# Fitting a minibinder to a bacterial helix-turn-helix protein

How can one small protein complement a surface that is greasy in one place and charged in the next? That is the problem posed by this site on a bacterial HTH cro/C1-type domain-containing protein. Its helices present leucines and phenylalanines near arginines, while a neighboring loop mixes acidic, polar and basic side chains.

Target sequence: MKNKSVNLDTILSKELKNDGFRLAFDEHRFYLQIARLVSDLRARTGLSQVELAKKAGVSQPMIARLEKGDSRRTPTFDTIFRLLKVLGYTMSIHVQKEKRKIAA

Starting binder, 94 residues: MKFLYEAEIDGETVRVTANEPDNSEGVELLEVEDEVYPDNPNLRRKYLAFRFRGKEYDLSVHFLKTSSGTFLPVFADLLKDDGFLSEARIRVIE

Folding the sequences together gives this model.
Amino acid sequence: MKNKSVNLDTILSKELKNDGFRLAFDEHRFYLQIARLVSDLRARTGLSQVELAKKAGVSQPMIARLEKGDSRRTPTFDTIFRLLKVLGYTMSIHVQKEKRKIAA
Amino acid sequence: MKFLYEAEIDGETVRVTANEPDNSEGVELLEVEDEVYPDNPNLRRKYLAFRFRGKEYDLSVHFLKTSSGTFLPVFADLLKDDGFLSEARIRVIE
Repeated sequence: MKNKSVNLDTILSKELKNDGFRLAFDEHRFYLQIARLVSDLRARTGLSQVELAKKAGVSQPMIARLEKGDSRRTPTFDTIFRLLKVLGYTMSIHVQKEKRKIAA
Repeated sequence: MKFLYEAEIDGETVRVTANEPDNSEGVELLEVEDEVYPDNPNLRRKYLAFRFRGKEYDLSVHFLKTSSGTFLPVFADLLKDDGFLSEARIRVIE
């Protein structure tokens, strides 16, 4: 029996051709990008999670969950916008058309 | 299939997984927790708490359900005090 060595990149590339998997991947990556952004900007401003929570009118546990990527309770877009404004940033939105998928 | 997570800490690549012999020297594994998401059965998270050179860190590893029904790690984040530090690399080991 032939031993098969398959690296993660090969498995991932194959699964990303599946529309359902890709949607889940893209959605989660987007959420993590927001989580990482909030964490980075908070660190740059020198605010603690408690201080950010107070200024933004949200709970500190909510910020902690957001920053560690806990998807059980995602914040609303209003909350994300408010967090960024408190941190001194304005959010703008750009979208682009995705390349056509090749159906199996 | 087993996975290993590589994080950059103070310019050093630190290898962490649940099987301690595969971990870098000086890694003390403190806790491994698996989390499920009832609202989203396609997601799982593994949380590895560890100490390295006197400091505590966490790896938050995010899994997605594949077409075959197994879970594949797709993102791994190094955290300290629940704040994001950096992305960790995911490796396959045998």

All structures and binding effects described here are predicted by computation, and none is measured. Each candidate applies script-chosen changes to the incumbent, the best design so far, and is compared with it. Changed residues always belong to the binder, and the target's residues are identified as such.

## The central helix and its surroundings

The first candidate combines Phe75Tyr in strand 6 with Glu87Gln in strand 7. Phe75 nestles among target Phe25, His28, Arg29 and Leu32, while Glu87 forms a salt bridge with target Arg36. Predicted affinity decreases sharply. Tyr75 keeps the same neighbors, but Gln87 only grazes the arginine. Burying a hydroxyl, losing a charge pair, or both could be responsible.

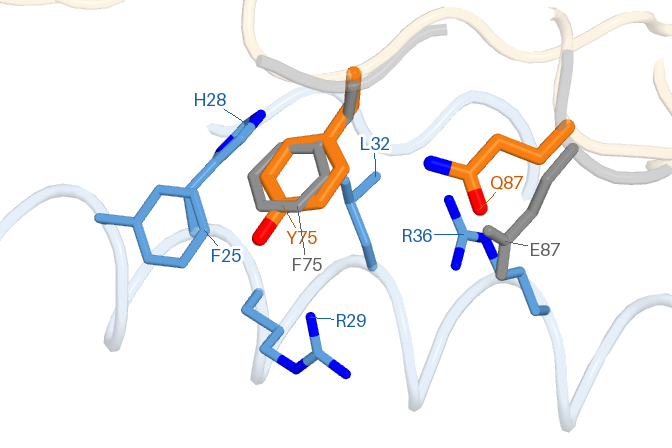
Phe75Tyr and Glu87Gln beside target Phe25, His28, Arg29, Leu32 and Arg36, with old side chains gray, new ones orange and target residues blue. Throughout, dashed lines are the polar contacts of just the one model drawn; the text counts only contacts that most of the models share.

Arg45Asp replaces a strand 4 residue close to the like-charged target Arg72, and Glu87Tyr replaces the partner of target Arg36. The pair is predicted to be neutral and is not kept. Asp45 hydrogen-bonds to target Ser71 but approaches target Asp70, perhaps trading one repulsion for another. Tyr87 hydrogen-bonds to target Arg36, which may partly compensate for the salt bridge.

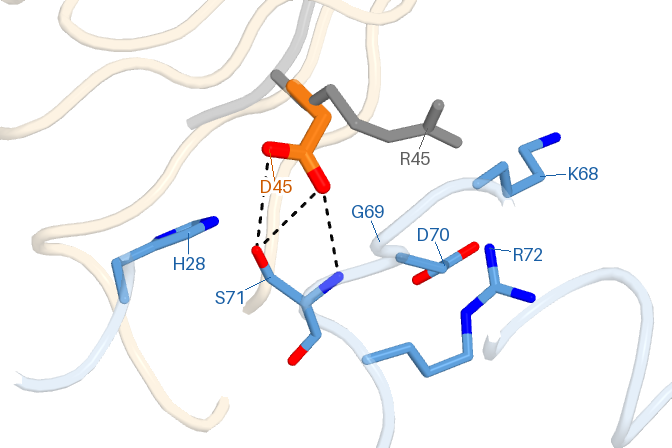
Arg45Asp near target Asp70, Ser71 and Arg72.

Val74Met lengthens a strand 6 side chain resting on target Phe25, while Glu87Met removes the charge facing target Arg36. This candidate underperforms in silico. Met74 reaches target Leu12, but binder Leu72 loses that same contact. Met87 touches the arginine without pairing with its charge, so the design seems to surrender a salt bridge for little extra packing.

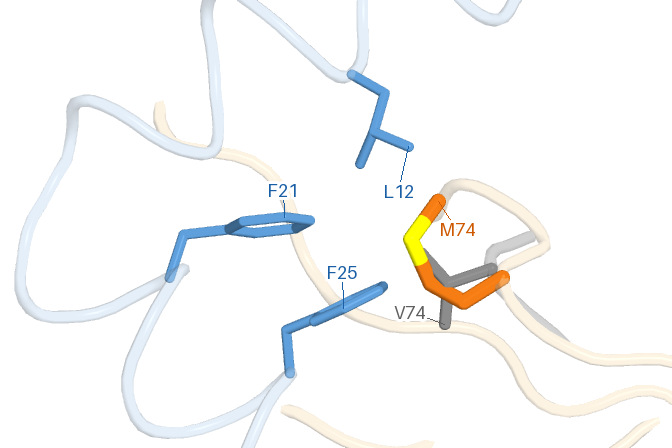
Val74Met with target Leu12, Phe21 and Phe25.

Next come Leu79Phe, where strand 6 leans on target Lys68, and Glu94Phe, where the binder's last residue brushes target Ser5. Predicted affinity is essentially unchanged. Phe94 meets target Val6, and backbone hydrogen bonds form to target Lys4, Val6 and Leu8, but Phe79 makes only faint contact. Gains and losses may cancel, and the incumbent stays.

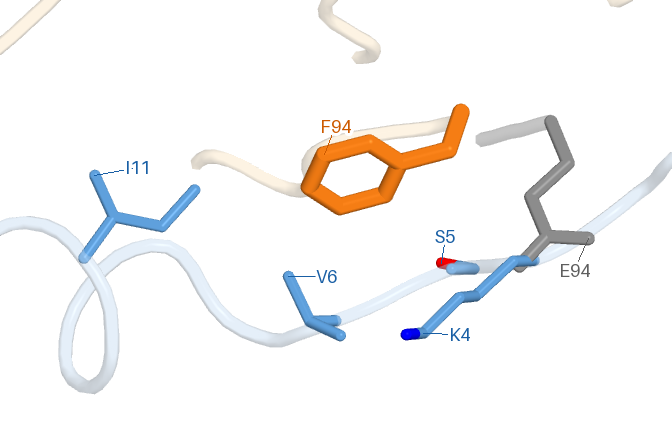
Glu94Phe alongside target Lys4, Ser5 and Val6.

Glu8Asp alters a strand 1 residue with no lasting target contact, and Leu72Arg alters a strand 6 residue lying against target Leu8, Ile11 and Leu12. The result is predicted to bind worse. Arg72 retains only a glancing contact with the isoleucine, probably because a charged group is a poor match for this aliphatic patch.

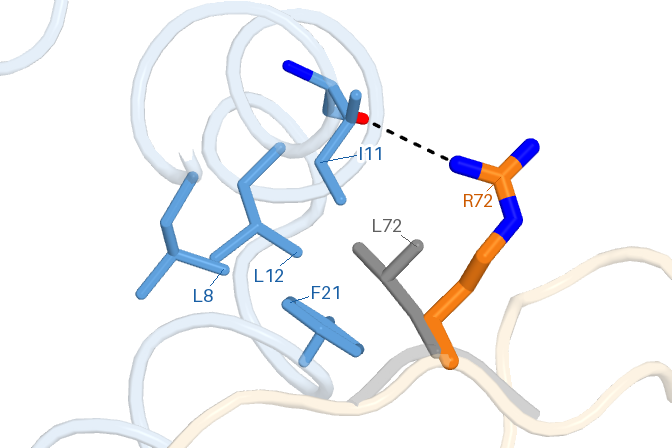
Leu72Arg with target Leu8, Ile11 and Leu12.

Ser60Glu and Asp81Ser change a strand 5 serine that skims target Lys68 and a loop aspartate with no steady partner. Together they are predicted to be deleterious. Neither new residue engages the target, and binder Tyr37, His62 and Leu64 each lose some packing. A shift in fit is possible, although binder Val92 gains contacts.

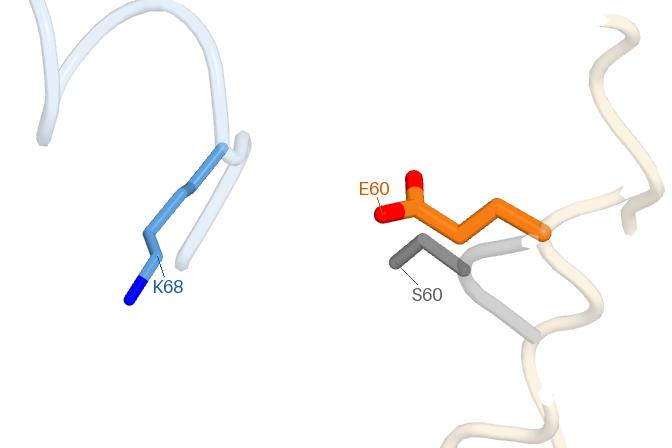
Ser60Glu and target Lys68.

His62Thr shortens a strand 5 residue that hydrogen-bonds to target His28 and also touches target Leu32 and Gly69. Ile90Phe enlarges a strand 7 residue on target Leu8. The candidate performs about as well as the incumbent in silico and is set aside. Thr62 keeps only packing against the histidine, and Phe90 stays on the leucine, suggesting that this hydrogen bond is dispensable.

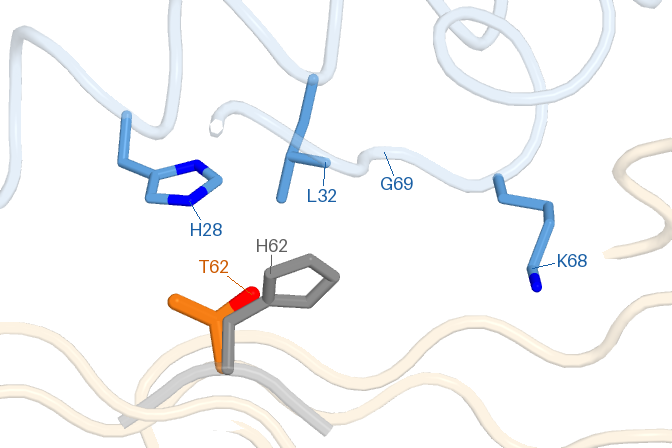
His62Thr near target His28, Leu32 and Gly69.

In strand 7, Phe84Lys replaces a residue that lies against target Arg36 and makes a backbone hydrogen bond to target Ser39. Glu87Lys reverses the charge paired with that arginine. Predicted affinity decreases. Both lysines hardly reach the target, plausibly because the arginine repels them.

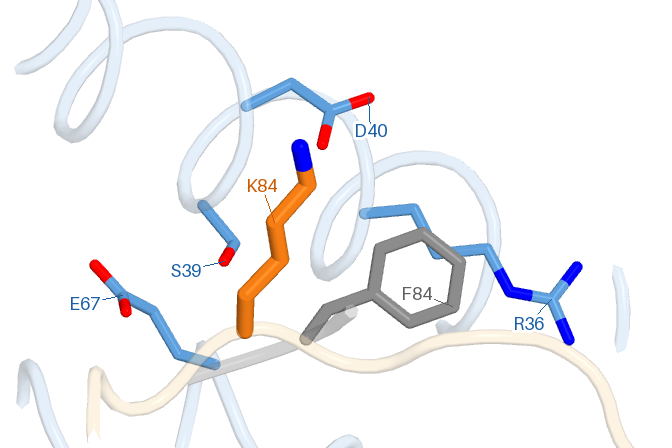
Phe84Lys with target Arg36, Ser39 and Asp40.

## The aromatic patch and the flanking contacts

Tyr37Leu changes a loop residue resting on target Ser71 and Arg72, while Ile90Leu reshapes a contact with target Leu8. The predicted effect is neutral, so neither is retained. Leu37 leaves the target, but binder Asp39 now touches target Arg72, and Leu90 adds a backbone hydrogen bond to target Leu8. These gains may offset the missing ring.

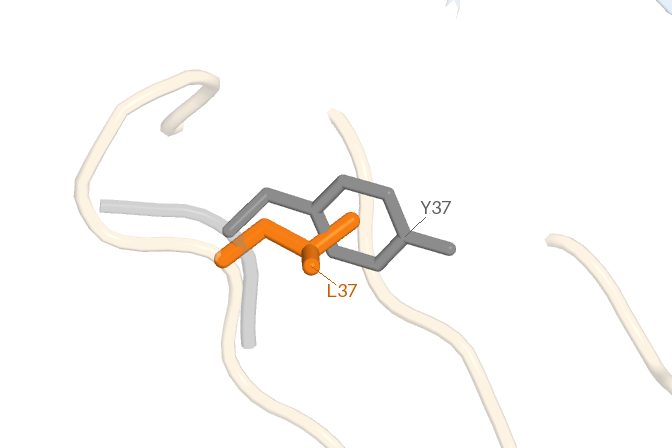
Tyr37Leu, with the old binder superimposed on the new pose.

Phe75Leu removes the ring set among target Phe25, His28, Arg29 and Leu32, and Glu94Asp shortens the residue near target Ser5. This design is predicted to bind far worse. Leu75 loses target Phe25 and His28, while Asp94 gains a salt bridge to target Lys4. The likelier cause is that leucine, though hydrophobic, cannot cover the surface that a flat ring does.

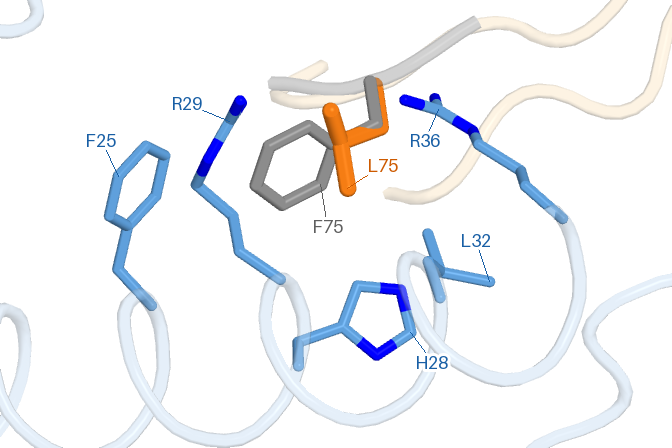
Phe75Leu with target Phe25, His28, Arg29 and Leu32.

Glu35Tyr replaces a strand 3 acid that pairs with target Arg72 close to target Asp70. It comes with Val74Trp, at the contact with target Phe25. The candidate underperforms severely in silico. No reliable bound arrangement emerges, so new contacts cannot be read. Tryptophan may simply be too bulky for the valine's space.

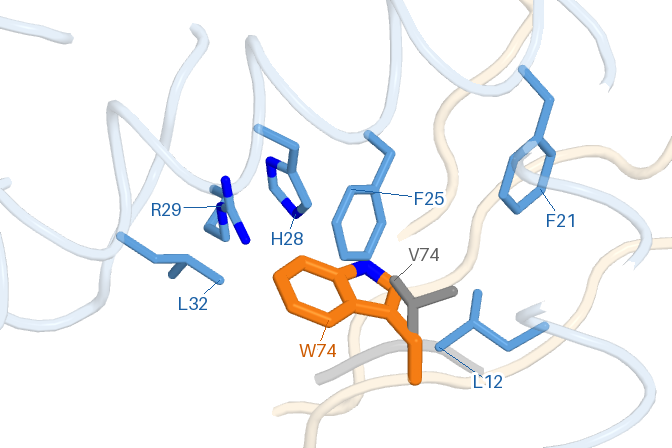
Val74Trp shown with target Leu12, Phe21 and Phe25.

Glu35Asp shortens the same partner of target Arg72, and Leu64Gly removes a strand 5 side chain covering target Phe21, Ala24 and Phe25. Predicted affinity decreases greatly, and the binder's placement is again uncertain. Glycine offers no side chain to bury and tends to destabilize strands, making it the stronger suspect.

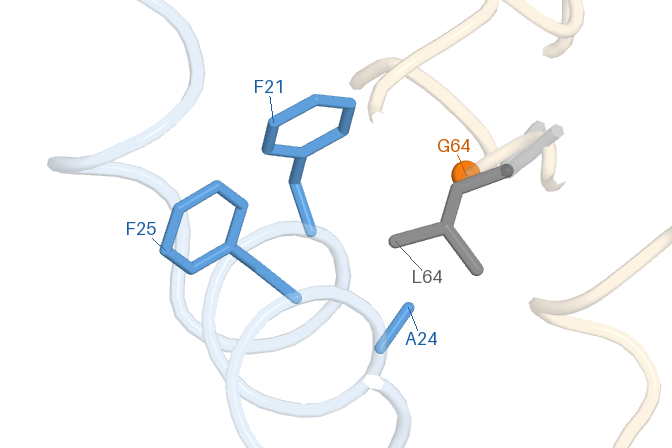
Leu64Gly shown with target Phe21, Ala24 and Phe25.

Tyr37Ser takes the ring away from target Ser71 and Arg72, while Phe75Lys takes the one between target Phe25, His28, Arg29 and Leu32. The combination is predicted to be highly deleterious, with no trustworthy model of the complex. Every candidate that replaces Phe75 fares much worse, which points to that ring, although each carries a second change.

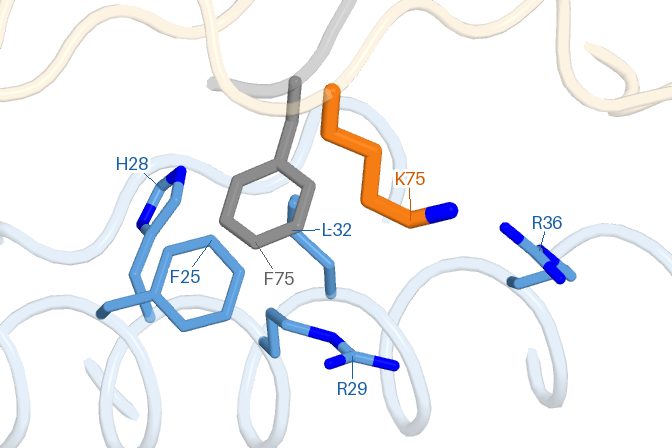
Phe75Lys shown with target Phe25, His28, Arg29 and Leu32.

## The polar rim and the chain ends

Phe84Arg revisits the contact with target Arg36 and Ser39, and Glu94Lys reverses the charge near target Ser5. This candidate is predicted to bind worse. Arg84 pairs with target Asp40 and touches target Ala43, while Lys94 just brushes target Lys4. Binder Glu87 loses its hold on target Arg36, so the new salt bridge may cost more than it supplies.

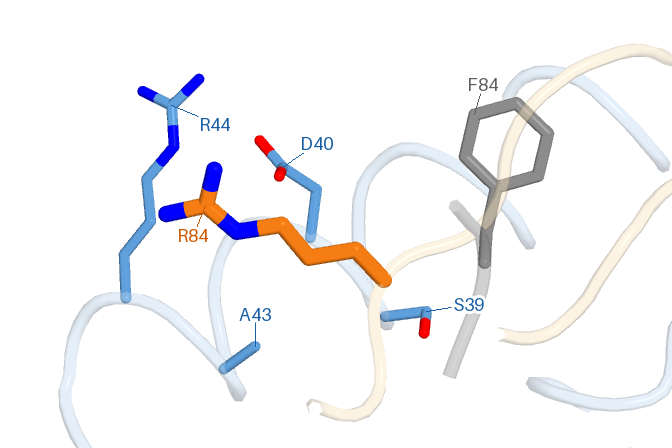
Phe84Arg near target Asp40 and Ala43, with the old binder superimposed on the new pose.

Asn40Lys changes a loop residue with no stable target contact, and Glu94Gln neutralizes the side chain that skims target Ser5. Predicted affinity increases, and this candidate becomes the incumbent. Lys40 hydrogen-bonds to the backbone of target Ser71, whereas Gln94 has no steady partner. Lysine's longer reach may explain the gain, but neither change is tested alone.

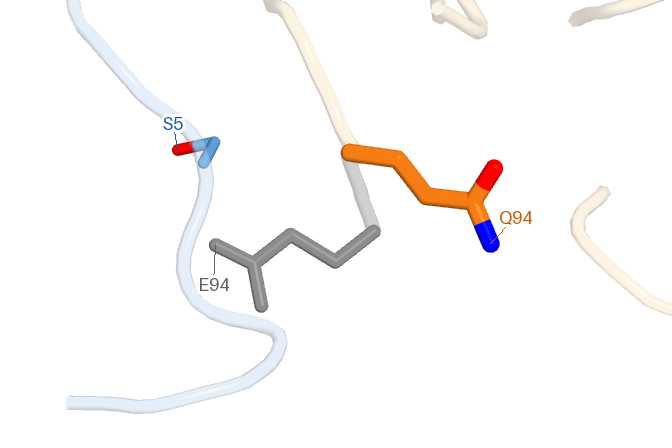
Glu94Gln and target Ser5.

On this new background, Asp81Asn alters a loop residue without a target partner, and Gly83Leu adds bulk where strand 7 lightly meets target Ser39 and Glu67. The pair underperforms in silico. Leu83 reaches target Ala43, Asn81 remains unengaged, and binder Tyr37 slips off target Ser71. Glycine's backbone freedom may matter more than the added contact.

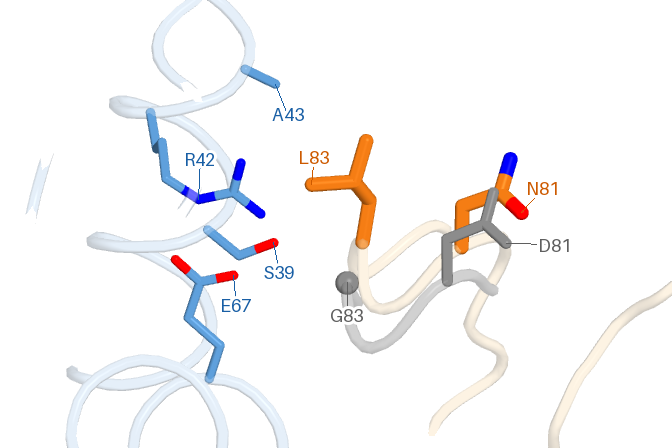
Gly83Leu and Asp81Asn with target Ser39, Ala43 and Glu67.

Leu4Val changes a strand 1 residue outside the interface, while Glu35Val removes the acid near target Asp70 and Arg72. Predicted affinity holds about level, and the incumbent remains. Neither valine engages the target, so an attraction and a repulsion may vanish together. This tolerance also casts suspicion on Val74Trp and Leu64Gly in the earlier candidates that alter Glu35.

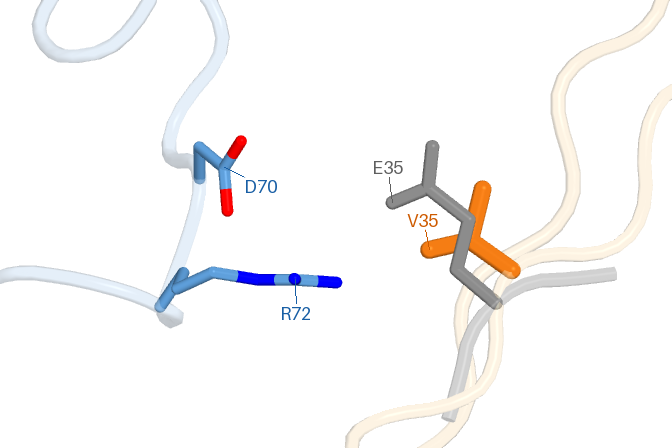
Glu35Val with target Asp70 and Arg72.

Lys40His replaces the hydrogen-bond donor to target Ser71. Val92Trp enlarges a strand 7 residue that touches target Val6 and Leu8 and pairs with the former's backbone. These changes are predicted to be deleterious. His40 scarcely reaches the target loop, and Trp92 lies against target Leu8 and Ile11 without the backbone pairing. Either lost hydrogen bond could contribute.

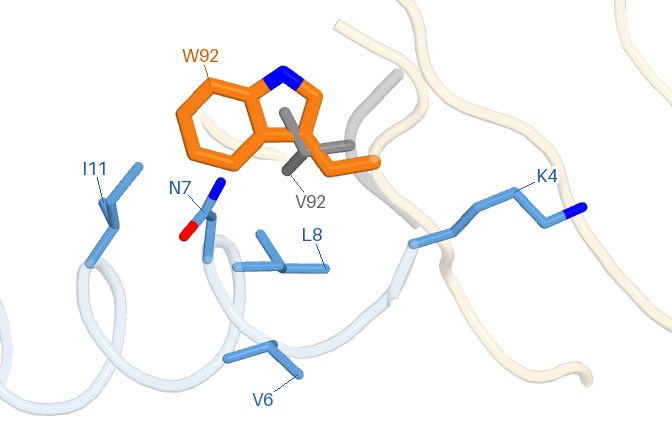
Val92Trp beside target Val6, Leu8 and Ile11.

Asp22Leu changes a loop residue with no lasting target contact, and Arg45Ser removes the positive charge near target Arg72. The candidate strongly outperforms the incumbent in silico and replaces it. Neither new residue holds a target contact, but binder Tyr37 gains packing with target Asp70 and a hydrogen bond to the backbone of target Ser71. Binder Glu35 settles against target Arg72, while binder His62 loses its hydrogen bond to target His28. Serine may relieve repulsion without introducing another, as aspartate appears to do, though Leu22 could also contribute.

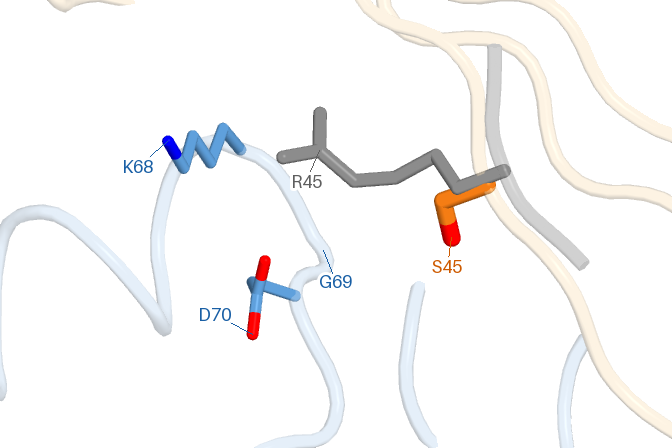
Arg45Ser with target Lys68, Gly69 and Asp70.

## The interface as a whole

The best design carries Asp22Leu, Asn40Lys, Arg45Ser and Glu94Gln, and is predicted to bind far better than the starting binder, with a confidently modelled interface.

Final sequence: MKFLYEAEIDGETVRVTANEPLNSEGVELLEVEDEVYPDKPNLRSKYLAFRFRGKEYDLSVHFLKTSSGTFLPVFADLLKDDGFLSEARIRVIQ

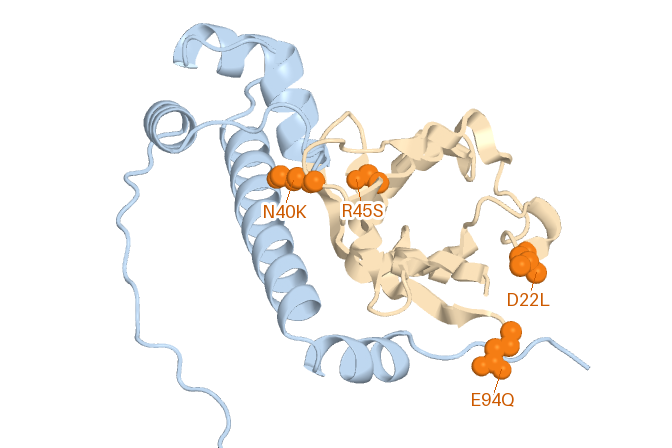
The final complex, with the target pale blue, the binder pale orange and side chains that differ from the start as orange spheres.

The predictions favor a hydrophobic center of closely matched shapes, though paired changes leave each position's role an inference. That means phenylalanine at binder position 75 against target Phe25, His28, Arg29 and Leu32, leucines at binder positions 64 and 72, and a compact valine at 74. Designs that add charge, add bulk or strip side chains here are predicted to bind worse.

Around that center, the predictions favor binder Phe84 and Glu87 beside target Arg36, with a hydrogen-bonding tyrosine apparently tolerated at 87. They also favor keeping binder Gly83 and Val92, the latter paired with the target's backbone. Opposite the target loop from Asp70 to Arg72, they favor lysine at binder position 40 and a small, uncharged side chain at 45. Because that loop carries both charges, either charge at position 45 seems best avoided.